# An antibody interface on a liverwort COX assembly protein

A lone histidine sat partway along one helix of this binding site, among leucines, alanines and polar side chains. It belonged to a COX assembly mitochondrial protein from Marchantiales, an order of liverworts, and the binder was an antibody Fv with a heavy and a light chain. Every structure and binding effect described here was predicted by computer, not measured.

Target sequence: MSSEQATGLDIDEDRKRRCRGKLFALEDCQRKYRKEPERGMMCKHLNHAAALCLISCVCPEAVESVQYHCSSRGNTSKRQQCQRAQARLQFCIEDQQKSS

Starting antibody: VH: QVQLVQSGGEVKKPGASVKVSCKASGYTFKKYGLSWVRQAPGQGLEWMGWISAYYDSTNYEQKFQGRVTMTTDTSTGTAYMELRSLTSDDTAVYYCARPKFKVFVYATLSSLGVWGQGTTVTVSS VL: DIQLTQSPDSLAVSLGERATINCKSSQSEDYGFLGGLKPAWYQQKPGQPPKLLIYWTFRRHSGVPDRFSGSGSGTDFTLTISSLQAEDVAVYYCQQTNDYSTTFGGGTKVDIK

Predicted complex (target, then binder):
């Protein structure tokens, strides 16, 4: 029974609903593996899927920008664009952490 | 203003236990995890484990499993690390450290933004 | 478990010159851009606790001078001091985490040449 407070992100109920399946799967895994390090090891990919879904809910444009600019091997200019996109995502996530 | 203040240094004999305290202030204690990190003389940083009052859970590094117990007292905002069956290899400075960010979906281990002053534990015959 | 290899073990750099410290992880961060949320760098001076310099691969912690920067992706991470100052003499540690553990690099001692 994970609460919205456990995410550390300020997400409206509509967006949480979109991630509910991923959050449920993660919580189900955590109930099955109640002790560390097994919990972290066995539930790793479910945790990351839930995190990506939640981040996409609060930072959709920044996530899309990273996906666009960081999807190709390229010259120095393309690598710099990817890093700038990542920095913008990091700023967005940090801002959402402060609000909650 | 955020502070972690640790208990004083200790001298122990092999086979004994030590319990180090870490008093947190200036933030909402339950919203963050807390790591314990040690450093033997002249050596690097070694992560020992992590505790979260939010999840009411602990996570110990494999080499300390069975010898370490980490606890919290949320009413006082204090964390404790007890290390048992000490040997001379446990001589080190022990740090508590708080992540920069609040807990975030299961994975609460993050960059350690706030550090205690350190507690020196010396294990000698 | 993650193993981190830091190089070099020690580095001597003239004042005002660039210092570069490398950290290599034994495991690729396979979560795309989410991997950039984990790597960190610390500075430690004698008798002091470590201080956070860089988090999430690229971000400078508050109060950290602009001459410190982080870069990297996958398994390879770099801390750069663009113009070494006297107060930058210290040991530097990288850190990588996964969902159940954290690992520090072995440290790099930086001195003035």
């Amino acid at each position: 029974m994970s609460s919205e407070q456990a995410t550390g992100l300020d997400i409206d109920e509509d967006r949480k609903r979109r991630c509910r399946g991923k959050l449920f799967a993660l919580e189900d895994c955590q109930r099955k593996y109640r002790k560390e390090p097994e919990r972290g090891m066995m539930c790793k990919h479910l945790n990351h899927a839930a995190a990506l879904c939640l981040i996409s809910c609060v930072c959709p444009e920044a996530v899309e920008s990273v996906q666009y600019h960081c999807s190709s091997r390229g010259n120095t200019s393309k690598r710099q664009q990817c890093q700038r996109a990542q920095a913008r995502l990091q700023f967005c996530i940090e801002d959402q952490q402060k609000s909650s | 203003q955020v502070q972690l203040v640790q208990s004083g240094g200790e001298v122990k004999k092999p086979g004994a236990s030590v319990k180090v305290s870490c008093k947190a202030s200036g933030y909402t204690f339950k919203k963050y995890g807390l790591s314990w990190v040690r450093q033997a003389p002249g050596q690097g940083l070694e992560w020992m484990g992590w505790i979260s009052a939010y999840y009411d859970s602990t996570n110990y590094e494999q080499k300390f499993q069975g010898r370490v117990t980490m606890t919290t007292d949320t009413s006082t905002g204090t964390a404790y690390m007890e290390l048992r069956s000490l040997t001379s290899d446990d001589t080190a400075v022990y740090y508590c450290a708080r992540p920069k960010f609040k807990v975030f979906v299961y994975a609460t281990l993050s960059s350690l933004g706030v550090w205690g002053q350190g507690t020196t534990v010396t294990v000698s015959s | 478990d993650i193993q981190l290899t830091q190089s070099p073990d020690s580095l001597a750099v003239s004042l005002g010159e660039r210092a570069t410290i490398n950290c290599k992880s034994s495991q690729s961060e396979d979560y795309g851009f989410l991997g950039g949320l984990k790597p960190a760098w610390y500075q430690q001076k004698p008798g002091q606790p470590p201080k956070l310099l860089i988090y999430w691969t690229f971000r400078r912690h508050s109060g950290v001078p602009d001459r410190f920067s982080g870069s990297g992706s996958g398994t390879d991470f770099t801390l750069t001091i663009s113009s070494l100052q006297a107060e930058d003499v210290a040991v530097y540690y990288c850190q990588q985490t996964n969902d159940y553990s954290t690992t520090f690099g072995g440290g790099t001692k930086v001195d003035i040449k």

Numbering runs sequentially along each chain and follows no antibody scheme. Antibody residues are labeled heavy or light, and unlabeled residues, such as that histidine, H48, belong to the target. In each round a script mutated the template, meaning the best design so far, and the result was compared with it.

## The light CDR1 loop beside H48

Round 1 changed Y to F at position 31 of the light chain, and predicted affinity held steady. The tyrosine had hydrogen-bonded to K44 and rested against both K44 and H48. Without the hydroxyl, the ring kept only H48, so the link to the lysine appeared dispensable. The starting design remained the template.

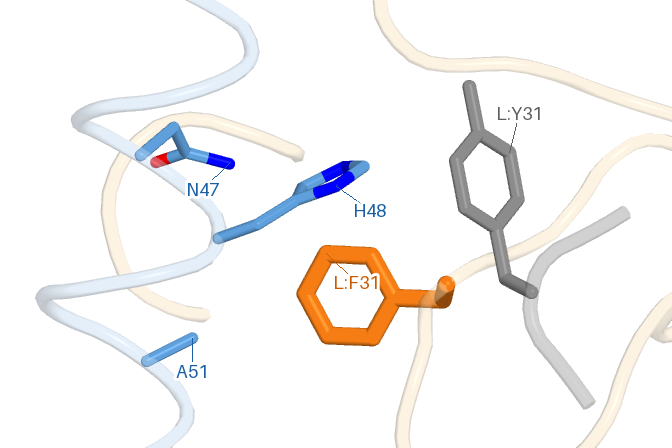
Light Y to F at position 31 near N47, H48 and A51, with the old side chain in gray, the new one in orange and target residues in blue. Each close-up shows one of several predicted models, with close polar atoms joined by dashes; some don't hold up in repeat predictions, and the text doesn't count them.

Round 2 went from F to Y at light position 33, which was computed to be neutral. The phenylalanine had lain across a hydrophobic patch of L52, V66 and L89, whereas the tyrosine reached only L52. A hydroxyl is an awkward fit among such side chains, yet no net cost emerged. The mutation was not kept.

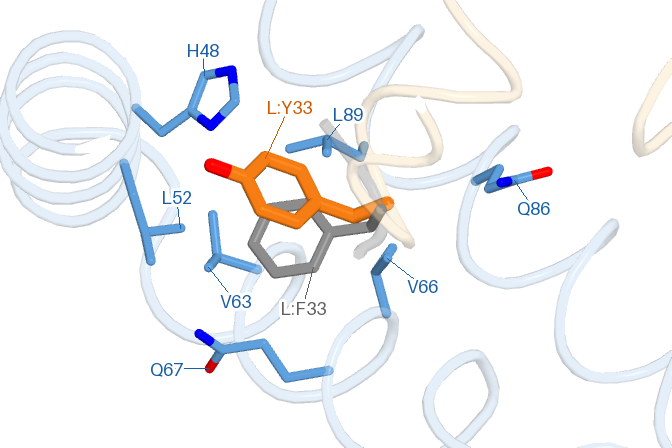
Light F to Y at position 33, with target residues including L52, V66 and L89.

## Heavy CDR3 and the light-chain rim

In round 3, F to I at position 104 of the heavy chain raised predicted affinity. The phenylalanine in this CDR3 loop had touched L9, A51 and I55. Isoleucine kept L9 and I55, traded A51 for L54, and hydrogen-bonded to T7 through its backbone.

Nearby, heavy V105 moved from T7 to A50, and heavy Y106 left G40 while gaining a hydrogen bond to R39. A compact, branched side chain may have suited this aliphatic surface better than a flat ring, letting the loop resettle. This design became the template.

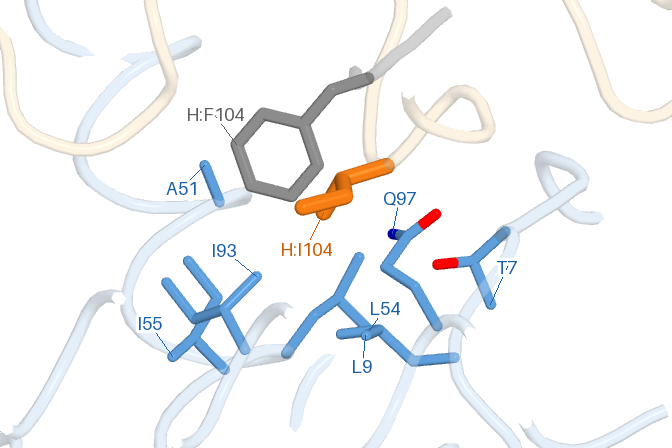
Heavy F to I at position 104, with target residues including T7, L9, A51, L54 and I55.

Round 4 brought D to E at light position 30 and left predicted affinity unchanged. The aspartate had no consistent partner, while the glutamate made a backbone hydrogen bond to Q86. That bond did not involve the longer side chain and brought no evident benefit, so the template stood.

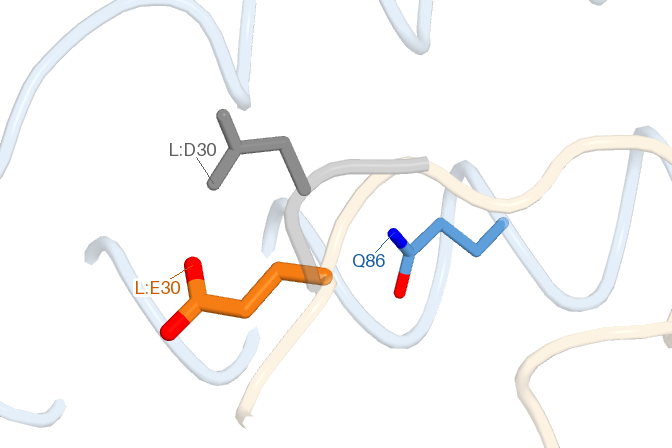
Light D to E at position 30, shown with Q86.

For round 5, the mutation was F to L at heavy position 101, and it produced a predicted gain. Phenylalanine had leaned on E94 and Q97, and leucine stayed with Q97 alone. Elsewhere, the backbone of heavy A107 gained a hydrogen bond to N47 and light Y100 met K44, although heavy I104 lost its bond to T7. The smaller side chain perhaps allowed a closer fit along the N47 helix. Leucine was carried forward.

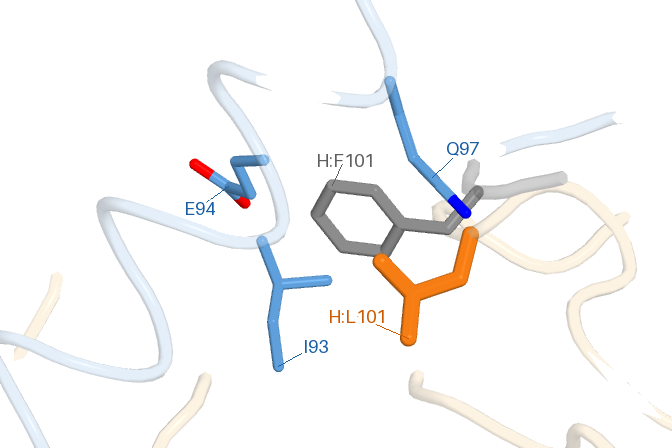
Heavy F to L at position 101, beside I93, E94 and Q97.

## Light-chain loops and neighboring positions

Round 6 combined G to D at light position 32 with N to S at light position 98, and the pair outperformed the template in silico. Position 32 only grazed H48 before and after, and position 98 had no lasting contact either way. The one addition was light D99 settling against K44.

A change in loop shape, or extra negative charge near that lysine, could have contributed. The contacts explained little, however, and neither mutation could be credited separately. Both entered the template.

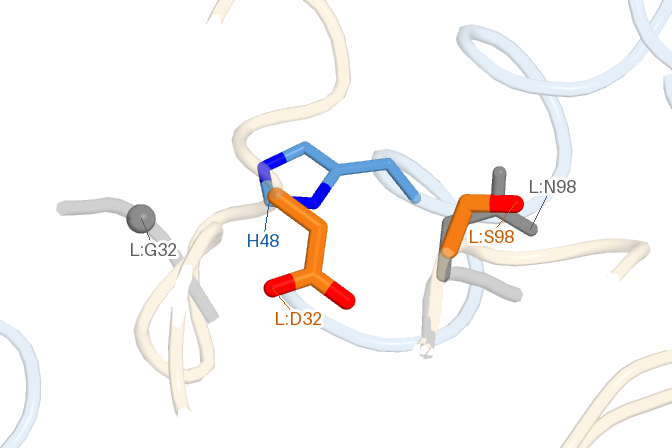
Light G to D at position 32 and N to S at position 98, shown with H48.

Round 7 repeated D to E at light position 30 on the updated template, with no change in predicted affinity. This time neither residue engaged the target, and the earlier bond to Q86 did not appear. Aspartate stayed.

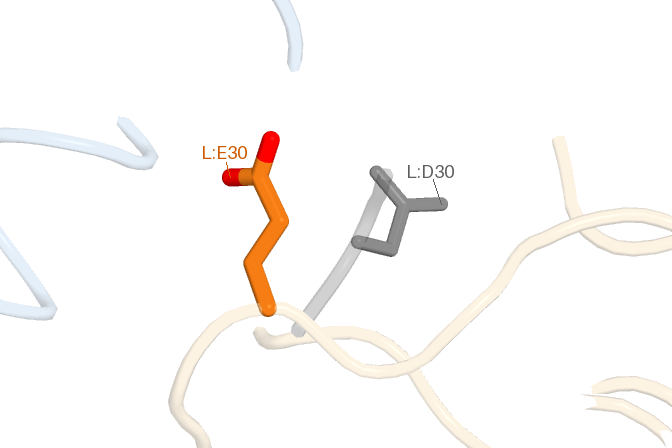
Light D to E at position 30, with no target residue close enough to be drawn.

In round 8, S to D at heavy position 57 was computed to make no difference. Serine had no steady partner, whereas aspartate formed a salt bridge from CDR2 to R39. Pairing charges means stripping water from both, which may have canceled the attraction. The mutation was set aside.

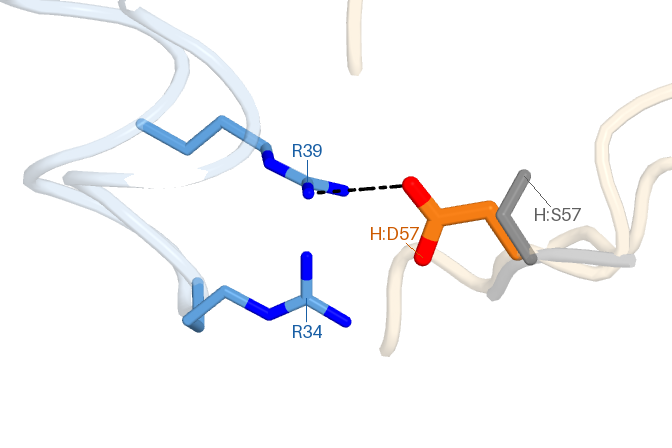
Heavy S to D at position 57, near R34 and R39.

Round 9 substituted Y to W at light position 55, a framework site, and was predicted to be harmless. Tyrosine had both touched and hydrogen-bonded to E94. Tryptophan lost the bond but spread across Q90 and E94. Its neighbor, light W56, gained contact with A87 and a hydrogen bond to Q90, while light F33 slipped off V66. These exchanges seemed to balance, and tyrosine was retained.

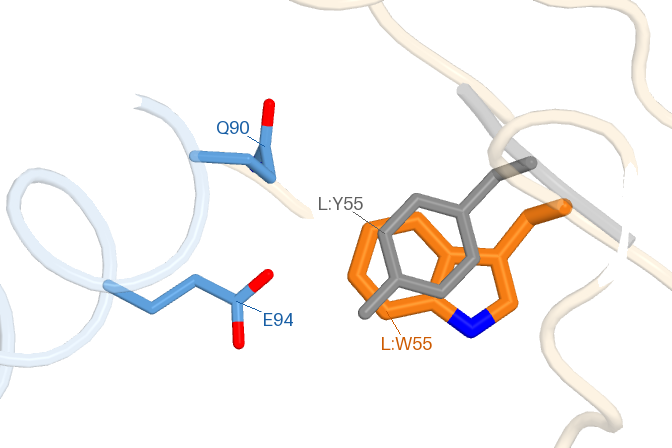
Light Y to W at position 55, next to Q90 and E94.

With F to P at light position 33, round 10 performed about as well as the template in silico. Proline held on to H48 and L52 but gave up the phenylalanine's reach to V66 and L89. Light Y31 also moved onto L52, and light Y100 lost K44. Together with round 2, this suggested that covering the whole patch was optional. The template kept its phenylalanine.

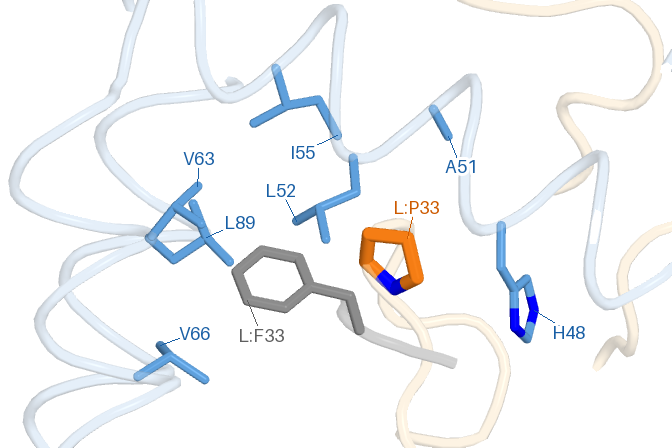
Light F to P at position 33, with target residues including H48, L52, V66 and L89.

## The CDR3 loops and the E94 helix

Round 11 introduced Y to N at light position 100, and predicted affinity fell. In the template, this CDR3 tyrosine hydrogen-bonded to Q30 and nestled among Q30, R39, G40, C43, K44 and N47. Asparagine touched only G40. Light D99 also lost its hydrogen bond to N47, and heavy Q62 came away from P37.

Glycine leaves room on a helix surface for a large ring, and asparagine was probably too short to fill that space and reach its edges. Tyrosine remained.

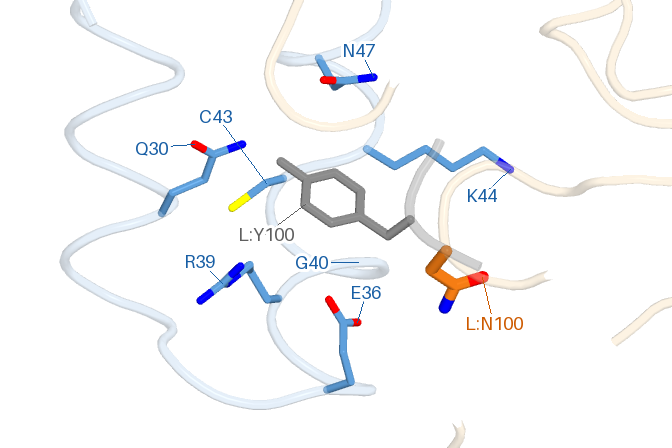
Light Y to N at position 100, with target residues including Q30, R39, G40, C43, K44 and N47.

Round 12 paired V to P at heavy position 103 with G to Y at light position 35, for a large predicted loss. Proline preserved the valine's backbone hydrogen bond with G8, and light position 35 had no regular contact in either form. Heavy I104 shifted from L54 toward T7, A51 and I55, heavy K31 lost its bond to the backbone of the target's S100, and heavy Q62 left P37.

Adding proline or removing glycine can restrict a loop's shape, but the contacts did not account for a drop this large. Both mutations were discarded.

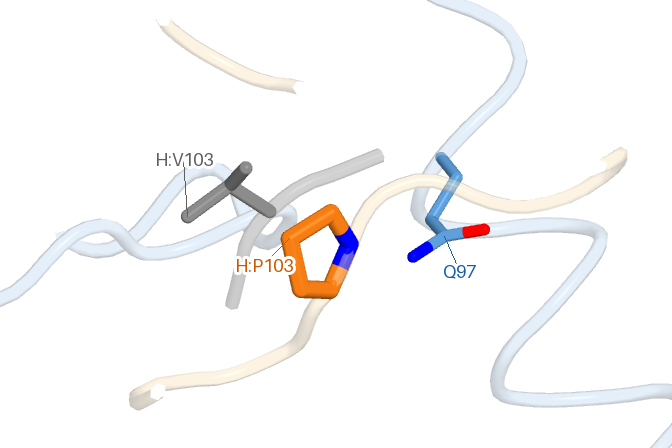
Heavy V to P at position 103, shown with Q97.

In round 13, R to T at light position 59 left predicted affinity level. The arginine's salt bridge with E94 disappeared, and threonine instead touched and hydrogen-bonded to Q90. Light Y55 also bonded to Q90, and light F58 reached Q83. This glutamine-rich face apparently offered alternative polar partners. The template was unchanged.

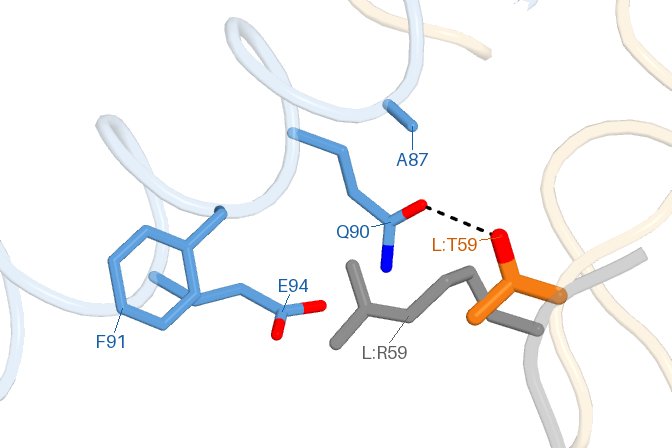
Light R to T at position 59, near A87, Q90, F91 and E94.

## Heavy CDR2 and the surface from R39 to N47

Round 14 made two mutations, Y to I at heavy position 55 and Y to L at light position 100, which together were computed to be unfavorable. Heavy position 55 had no stable contact before or after. Leucine, like asparagine earlier, kept only G40 from the light tyrosine's footprint. The links from light D99 to N47 and heavy Q62 to P37 vanished again, and heavy Y106 switched its hydrogen bond from R39 to E36.

The resemblance to round 11 suggested that a hydrophobic side chain could not simply stand in for the ring, though the heavy mutation may have contributed. Neither was kept.

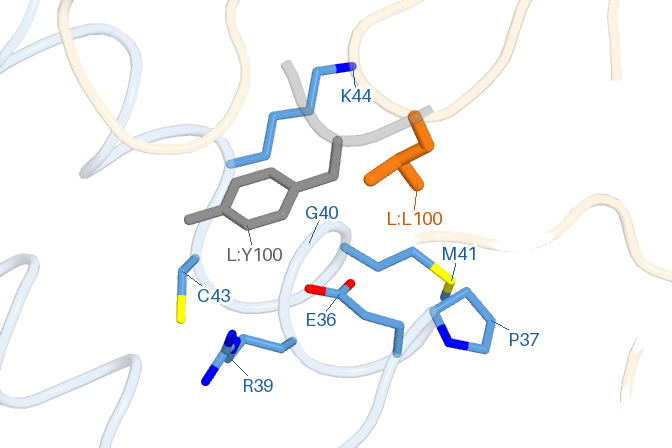
Light Y to L at position 100, with target residues including R39, G40, C43 and K44.

Round 15 joined S to D at heavy position 57 with G to Y at light position 35, and was predicted to be neutral. Aspartate again paired with R39, and the new tyrosine found no steady partner. Since the aspartate alone had also been neutral, the tyrosine appeared tolerated. That cast suspicion on the proline in round 12, although it was never tested alone. The template stayed as it was.

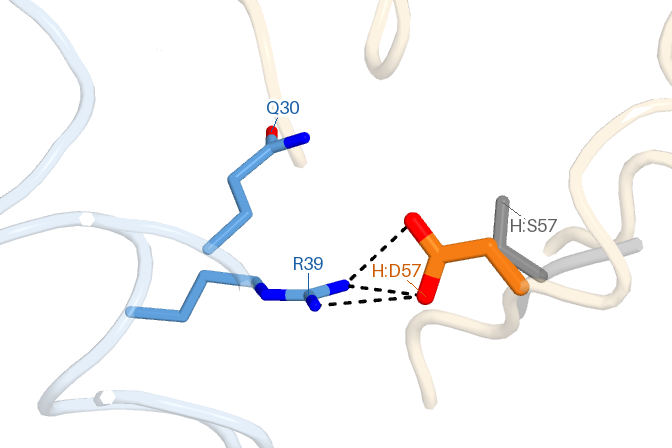
Heavy S to D at position 57, shown with Q30 and R39.

In round 16, A to F at heavy position 107 was predicted to be harmful. Alanine had hydrogen-bonded to N47 through its backbone, while phenylalanine only brushed that residue. Light D99 lost its own bond to N47, and light Y100 lost its hold on Q30. The bulky ring likely crowded the place where both CDR3 loops met the target. Alanine was retained.

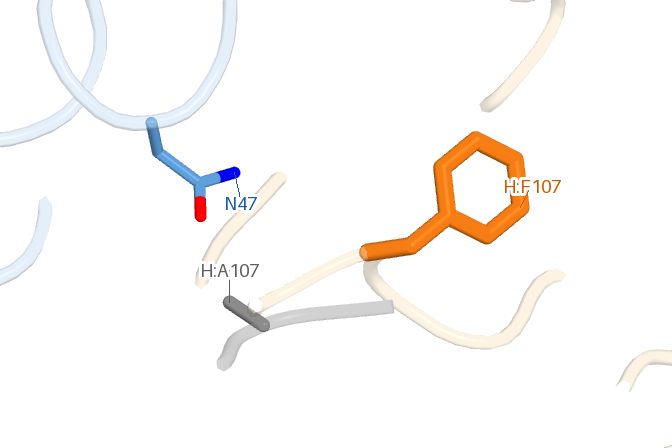
Heavy A to F at position 107, beside N47.

Round 17 changed Y to T at heavy position 54, with no net effect on predicted affinity. Tyrosine had rested on A6 and hydrogen-bonded to the backbone of S3, whereas threonine only skimmed A6 and T7. This grip on the start of the target chain seemed to contribute little. The mutation was not adopted.

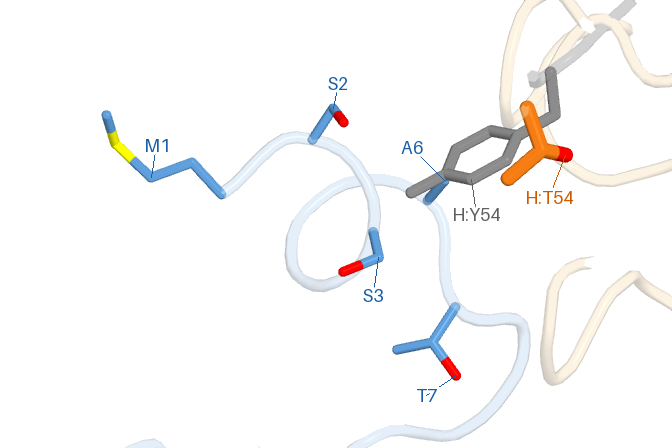
Heavy Y to T at position 54, with target residues including S3, A6 and T7.

## What the target wants from a binder

The best design was the template from round 6. It carried F to L at heavy position 101, F to I at heavy position 104, G to D at light position 32 and N to S at light position 98. It far outperformed the starting antibody in silico, with moderate confidence in the predicted interface.

Final antibody: VH: QVQLVQSGGEVKKPGASVKVSCKASGYTFKKYGLSWVRQAPGQGLEWMGWISAYYDSTNYEQKFQGRVTMTTDTSTGTAYMELRSLTSDDTAVYYCARPKLKVIVYATLSSLGVWGQGTTVTVSS VL: DIQLTQSPDSLAVSLGERATINCKSSQSEDYDFLGGLKPAWYQQKPGQPPKLLIYWTFRRHSGVPDRFSGSGSGTDFTLTISSLQAEDVAVYYCQQTSDYSTTFGGGTKVDIK

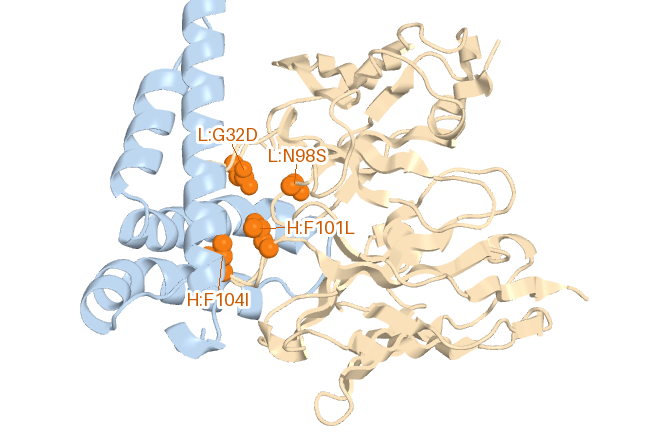
The final complex, with the target in pale blue, the binder in pale orange and side chains that differ from the start as orange spheres.

The predictions favored an interface built around the two CDR3 loops. On the heavy chain, they preferred aliphatic to aromatic side chains at position 104, against L9 and L54, and at position 101, against Q97. They also favored a small residue at heavy position 107, whose backbone bonded to N47 alongside light D99. At light position 100 they favored tyrosine, with its ring over G40 and a hydrogen bond to Q30. Light D32 and light S98 were supported only as a pair.

The rim was more forgiving. Light positions 30, 31, 33, 55 and 59 and heavy positions 54 and 57 all accepted substitutions, and neither adding a salt bridge to R39 nor removing one to E94 moved predicted affinity. The changes the predictions argued against were a smaller side chain at light position 100, bulk at heavy position 107, and proline at heavy position 103, at least in combination with tyrosine at light position 35.